# Tuning a minibinder against a YdhG-like protein

The target is a YdhG-like domain-containing protein from Chloroflexota: MNTDVQRFFDAVPEASKSYFNQMHVLVMELYPEATSAISYGIPIYKAKSGWVGLGFWKDGVSIYTNGPGHLAEFRALHPKVKGGKGSLNFKNSEPLPLADLKLIIVHAIEHPKDV

The starting design is a 94-residue minibinder: QSLVELIKAFTRLVEKNDGEVPHAVVYVAEELFELVENGFGSPKVIEEKLEFLYLVFGPDYDDDDDESDDLKIIKKLLVELLKLIRKKIREESQ

Computed backbone of the complex, before any changes:
Amino acid sequence: MNTDVQRFFDAVPEASKSYFNQMHVLVMELYPEATSAISYGIPIYKAKSGWVGLGFWKDGVSIYTNGPGHLAEFRALHPKVKGGKGSLNFKNSEPLPLADLKLIIVHAIEHPKDV
Amino acid sequence: QSLVELIKAFTRLVEKNDGEVPHAVVYVAEELFELVENGFGSPKVIEEKLEFLYLVFGPDYDDDDDESDDLKIIKKLLVELLKLIRKKIREESQ
Repeated sequence: MNTDVQRFFDAVPEASKSYFNQMHVLVMELYPEATSAISYGIPIYKAKSGWVGLGFWKDGVSIYTNGPGHLAEFRALHPKVKGGKGSLNFKNSEPLPLADLKLIIVHAIEHPKDV
Repeated sequence: QSLVELIKAFTRLVEKNDGEVPHAVVYVAEELFELVENGFGSPKVIEEKLEFLYLVFGPDYDDDDDESDDLKIIKKLLVELLKLIRKKIREESQ
């Protein structure tokens, strides 16, 4: 992690650090060339012409994209996961579906206009 | 104006729902409110912050069977404010 992303990670609630790190590692494994910077108060990972953001809320961790198109396949598999138009919120009390999170990350980074 | 109404609705939402509003949303809303209070920020910067809030609170996605009045106000104002700021950006690029 760069210095700013490490500072953000240090401020993630302790209960959420494991899940946050697992999502961070997934992004960096899929896109080792990704650059990361703090934008919107969270780390934004940019590769090719797309991006994803990673954050937290009181009960877990969140993923952010620029539109519902990036979330559509995931939502078909996990219709009960709540979020917004371009974001999903995950609970620490439930398994983190890393294999299906790959669908979001790949789509957002490789198809940024398919919002 | 609509942005002042957005500030008031967000303030009430955060006060009533401690911790349920994600960290990024609180951060972006506070930045937007500071820009409004100080009269700073280009239309493009304001648009970027509004778009992020819209991606979290925009209409048409979440289950709203227990949606608060403040959340309804926020959703409506985000749509309205995005239309206004985008118009201003188009006018400045002409």

The site spanned target strand residues I42, F56 and Y64 and loops bearing Y40, W57, K58, N66 and K85. The binder met it with its second and third helices and neighboring loops.

All structures and binding outcomes here were computed rather than measured. Each mutant was built on, and compared with, the best design so far, called the reference. Mutations always name binder residues.

## 1. A24W

A24, in helix 2, sat against target I42 and Y64. Tryptophan brought a predicted loss. It touched the same pair, but the binder shifted, losing the backbone hydrogen bonds from G19 to target K58 and from H23 to target F56. The large ring probably needed more room than the spot offered.

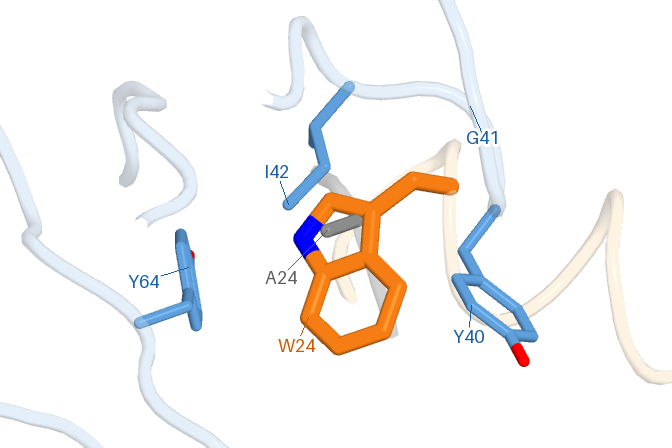
A24W near target Y40, I42 and Y64, with the old side chain gray, the new one orange and target residues blue. Here and below, any dashes link polar atoms that lie close in one sampled model; the text counts only contacts that most of the models share.

## 2. E20M/Y27W/F52V/L55N

Loop residue E20 grazed target W57 and K58, and Y27 lay on target Y40 and G41. In helix 3, F52 touched target Y40 and Y64, while L55 rested on target N66 and G86 and bonded backbone to backbone with K85 and G86.

Predicted binding was reduced. M20 reached target K58 and N55 added hydrogen bonds to the target backbone, but V52 lost target Y64. The new polar contacts may not have repaid the lost hydrophobic packing.

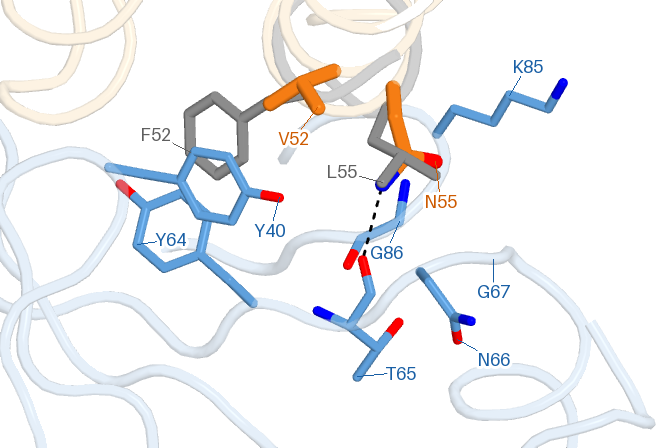
L55N and F52V beside target Y40, Y64, N66 and G86.

## 3. Y61A

Y61, in a loop, leaned on target R75 and hydrogen-bonded to it. With alanine, predicted binding was essentially unchanged. A61 made no steady contact, so the tyrosine's interaction was apparently dispensable.

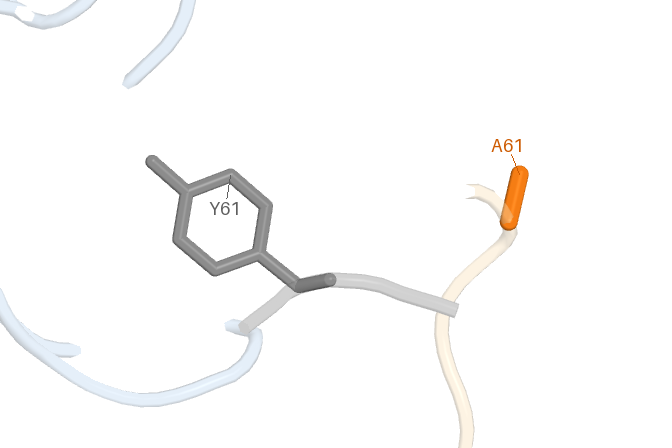
Y61A, with the old binder laid onto the new pose and no target residue close enough to draw.

## 4. P22L/F52Y/Y61V/D62T

P22 rested on target W57, F52 on target Y40 and Y64, and Y61 on target R75, while D62 had no steady partner. The result was a large predicted loss, with no reliable pose. Removing proline's rigidity or adding a hydroxyl at 52 could each have contributed.

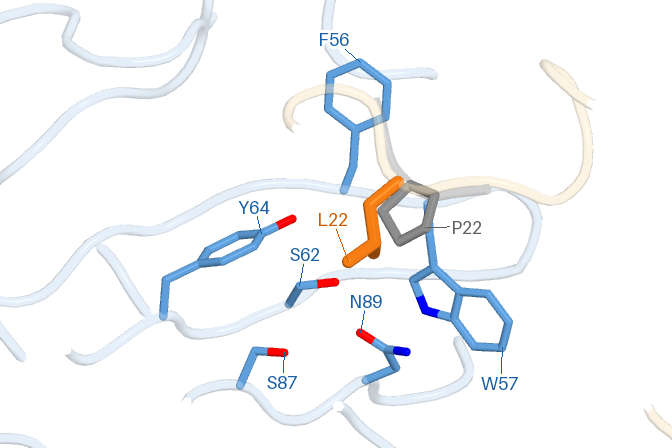
P22L near target F56, W57 and Y64.

## 5. E20F/P22A/A24K/L55K

E20 and P22 lay by target W57, A24 against target I42 and Y64, and L55 on target N66 and G86. Predicted binding fell sharply, and the binder could not be placed with confidence. Lysine at 24 would bring a long, charged chain to a snug hydrophobic spot, one of several possible causes.

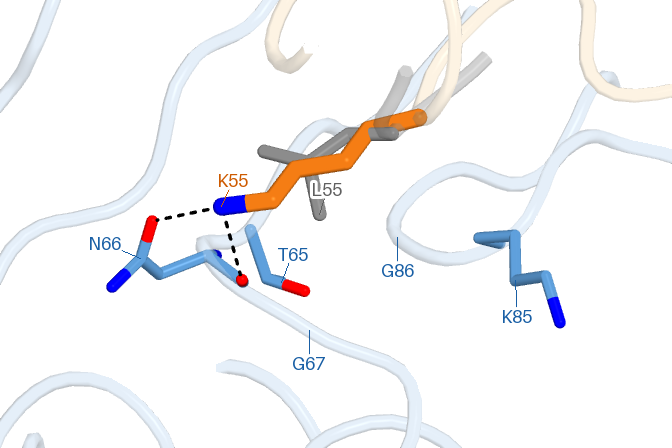
L55K beside target N66, K85 and G86.

## 6. L55F

This mutation altered only the leucine lying on target N66 and G86. It caused a large predicted loss and left the pose uncertain. Both residues are hydrophobic, so shape probably mattered: a rigid ring may not fit where the binder's backbone must approach target K85 and G86.

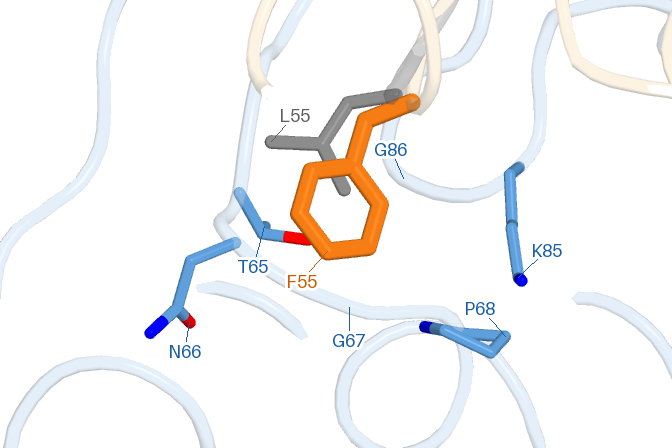
L55F beside target N66, P68, K85 and G86.

## 7. E20W

E20 made only glancing contact with target W57 and K58. Tryptophan gave a predicted gain and became the reference. W20 settled against target K58, plausibly because a broad aromatic face suits lysine's hydrocarbon stem and positive tip. Elsewhere, H23 picked up target F8, L55 added packing on target K85, and the backbone of V56 bonded to target S87.

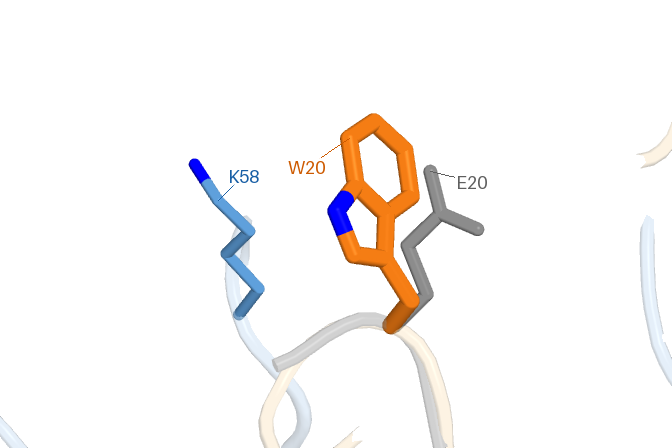
E20W next to target K58.

## 8. A24V/V28Y/Y54F/L55K

A24 touched target I42 and Y64, V28 target Y40, Y54 target K85, and L55 target N66, K85 and G86. Predicted binding was greatly reduced, and no dependable pose emerged. Crowding at 24 or 28 might explain it, as might a lysine at 55 beside target K85.

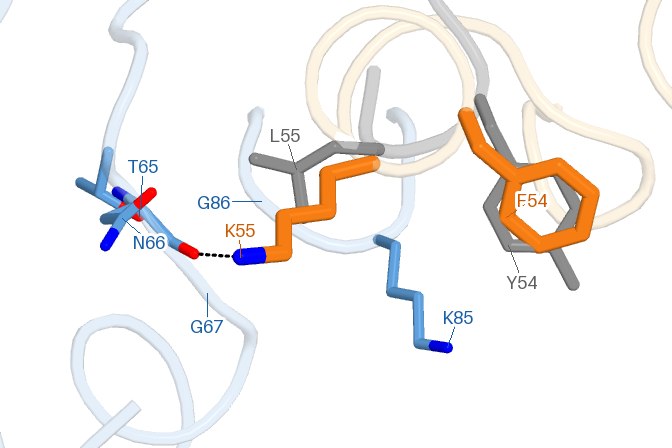
L55K and Y54F near target N66, K85 and G86.

## 9. F52L

F52 lay against two target tyrosines, Y40 and Y64. A large predicted loss followed from this one swap, and the model found no convincing pose. A flat aromatic ring likely suits the tyrosines better than a branched chain, although the mutant carrying F52V among other changes had kept a pose.

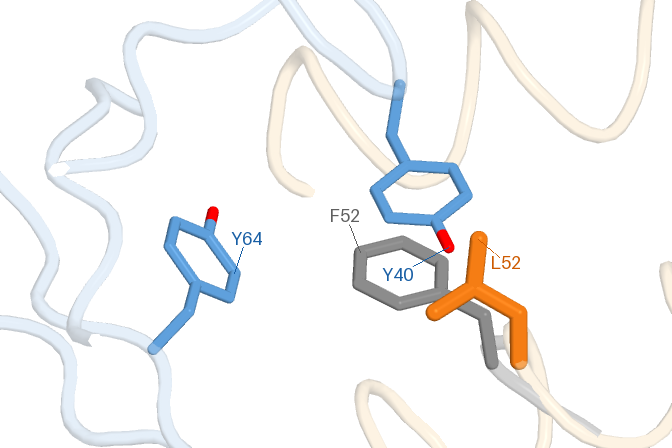
F52L beside target Y40 and Y64.

## 10. V28P/L55A

V28 touched target Y40, and L55 lay along target N66, K85 and G86. Together the mutations produced a large predicted loss. P28 still met target Y40, but A55 kept only its N66 contact and G86 backbone bond, and P22 came away from target W57. Alanine may have covered too little surface, and proline may have strained helix 2.

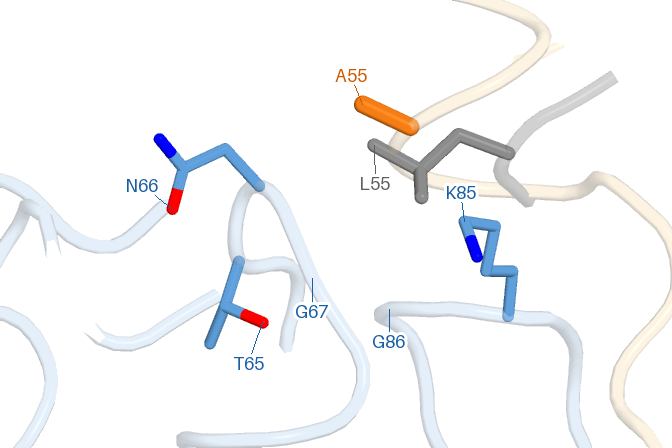
L55A beside target N66, K85 and G86.

## 11. G19D/P59I/D60E/D62N

Among these loop residues, G19 and P59 used their backbones to bond with target K58 and K85, respectively. D60 brushed target G83 through K85, and D62 brushed target K82.

Predicted binding dropped steeply. Both hydrogen bonds vanished, all four new residues merely skimmed the target, and A24 lost target I42. Replacing glycine and proline may have reshaped the loops.

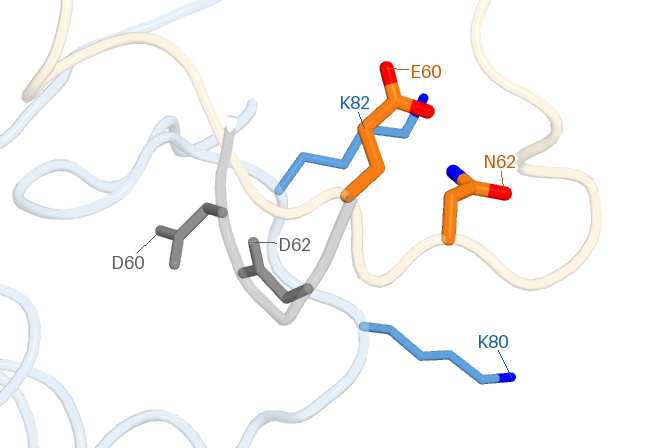
D60E and D62N near target K80 and K82, with the old binder laid onto the new pose.

## 12. G19Q/H23E/F52I/P59L

H23 nestled against target F8 and F56 and hydrogen-bonded to the backbones of G41 and F56. G19 and P59 bonded to target K58 and K85, and F52 met target Y40 and Y64. This mutant showed a large predicted loss and had no trustworthy pose. Losing the ring at 52 fits the F52L result, though a charge at 23 could also have hurt.

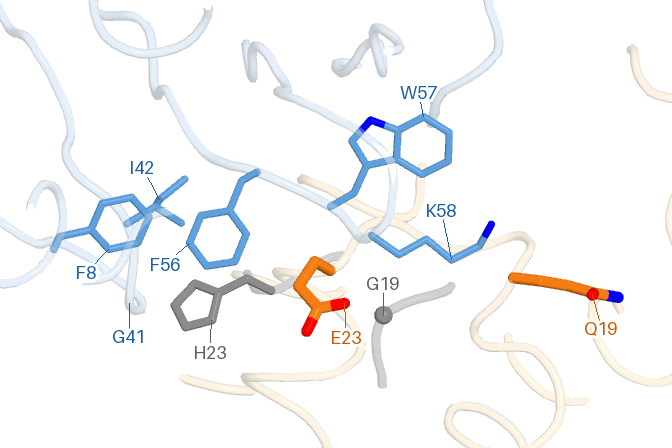
H23E and G19Q near target F8, G41, F56 and K58.

## 13. V56A/L71E

V56, in helix 3, touched target Y64 and S87, while L71, in helix 4, had no steady target contact. Predicted binding improved, and both mutations joined E20W in the reference.

A56 kept target Y64 and the backbone bond to S87, while L55 lost packing on target K85 and G86. These contacts do not explain the gain, and neither mutation was tested alone.

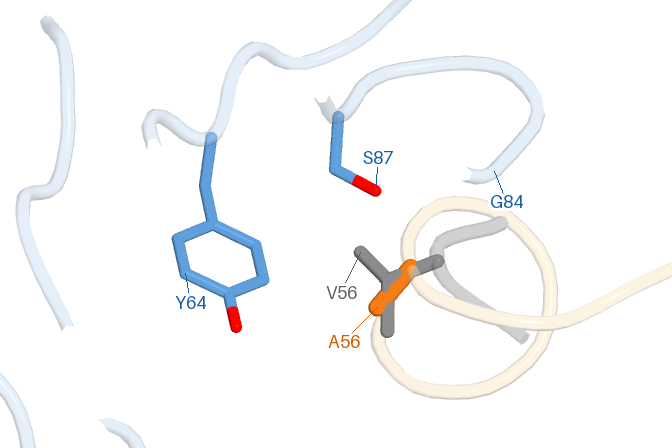
V56A beside target Y64, G84 and S87.

## 14. G19E/H23Y/D62G/L84I

G19 bonded to target K58, and H23 engaged target F8, G41 and F56. D62 and L84 had no lasting partners. The combination led to a predicted loss.

Y23 preserved the contacts with target F8 and F56 but not the hydrogen bond to G41, and E19 gave up the bond to target K58. Histidine may be valuable because its compact ring can both pack and reach G41.

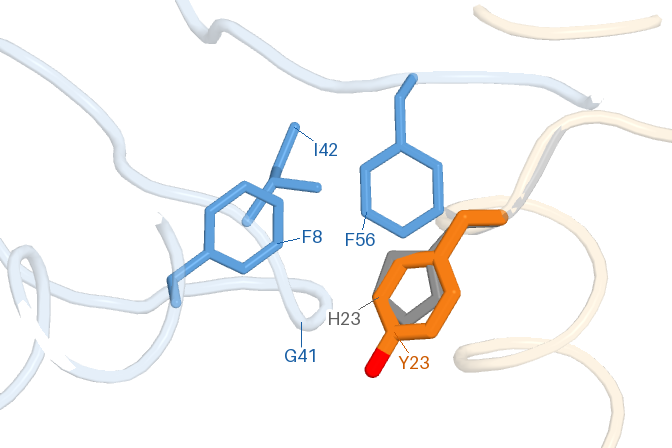
H23Y among target F8, G41, I42 and F56.

## 15. D63E

Loop residue D63 had no steady contact with the target. Predicted binding stayed about level. E63 made none either, and keeping the same charge off the interface presumably altered little.

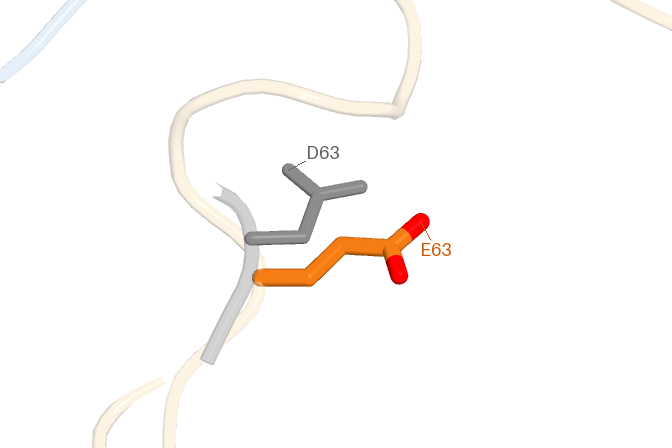
D63E, with no target residue close enough to draw.

## 16. G19E/Y27A/P43Y/I85A

G19 bonded to target K58, and Y27 covered target Y40 and G41. Binder P43 and I85, in helices 3 and 4, had no steady target contacts. A predicted gain made this mutant the reference.

E19 and A27 only grazed their former partners, and Y43 and A85 stayed off the interface, so the contacts leave the gain unexplained. Still, G19E was tolerated here, which points toward H23Y as a suspect in mutant 14.

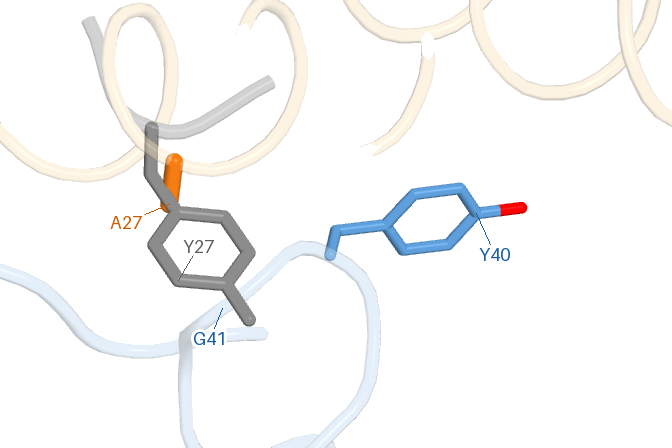
Y27A beside target Y40 and G41.

## What this target wants

The best design carried G19E/E20W/Y27A/P43Y/V56A/L71E/I85A, with a confidently modelled interface and predicted binding far better than at the start.

Its sequence was: QSLVELIKAFTRLVEKNDEWVPHAVVAVAEELFELVENGFGSYKVIEEKLEFLYLAFGPDYDDDDDESDDEKIIKKLLVELLKLARKKIREESQ

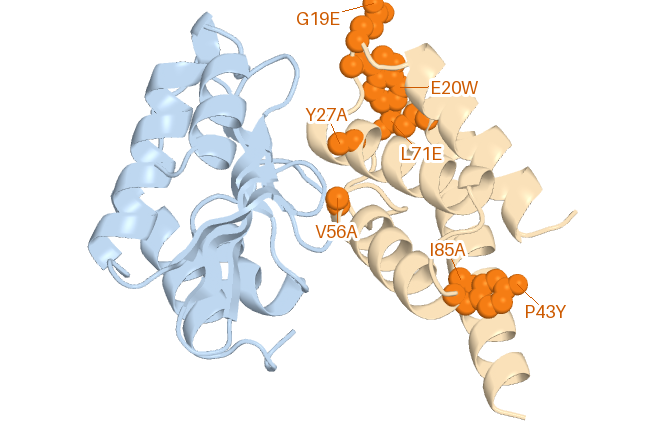
The whole final complex, with the target pale blue, the binder pale orange and side chains that differ from the start as orange spheres.

The predictions favored a closely fitted hydrophobic center: phenylalanine at binder position 52 against target Y40, I42 and Y64, a small residue at 24, and leucine at 55 on target N66. Tryptophan at 20, against target K58, was the only mutation to give a predicted gain alone. With less direct support, they favored histidine at 23 for target F8, G41 and F56, proline at 22 on target W57, and valine at 28 on target Y40.

The backbones of binder L55, A56 and P59 held target K85 through S87 by hydrogen bonds. Binder Y54 and D60 lay against target K85, and D64 formed a salt bridge with target K82. The tyrosines at 27 and 61 and the glycine at 19 appeared dispensable.

The predictions argued against bulk at 24 and against replacing F52 or L55, even with another hydrophobic residue: every mutant that changed one of these three positions showed a predicted loss.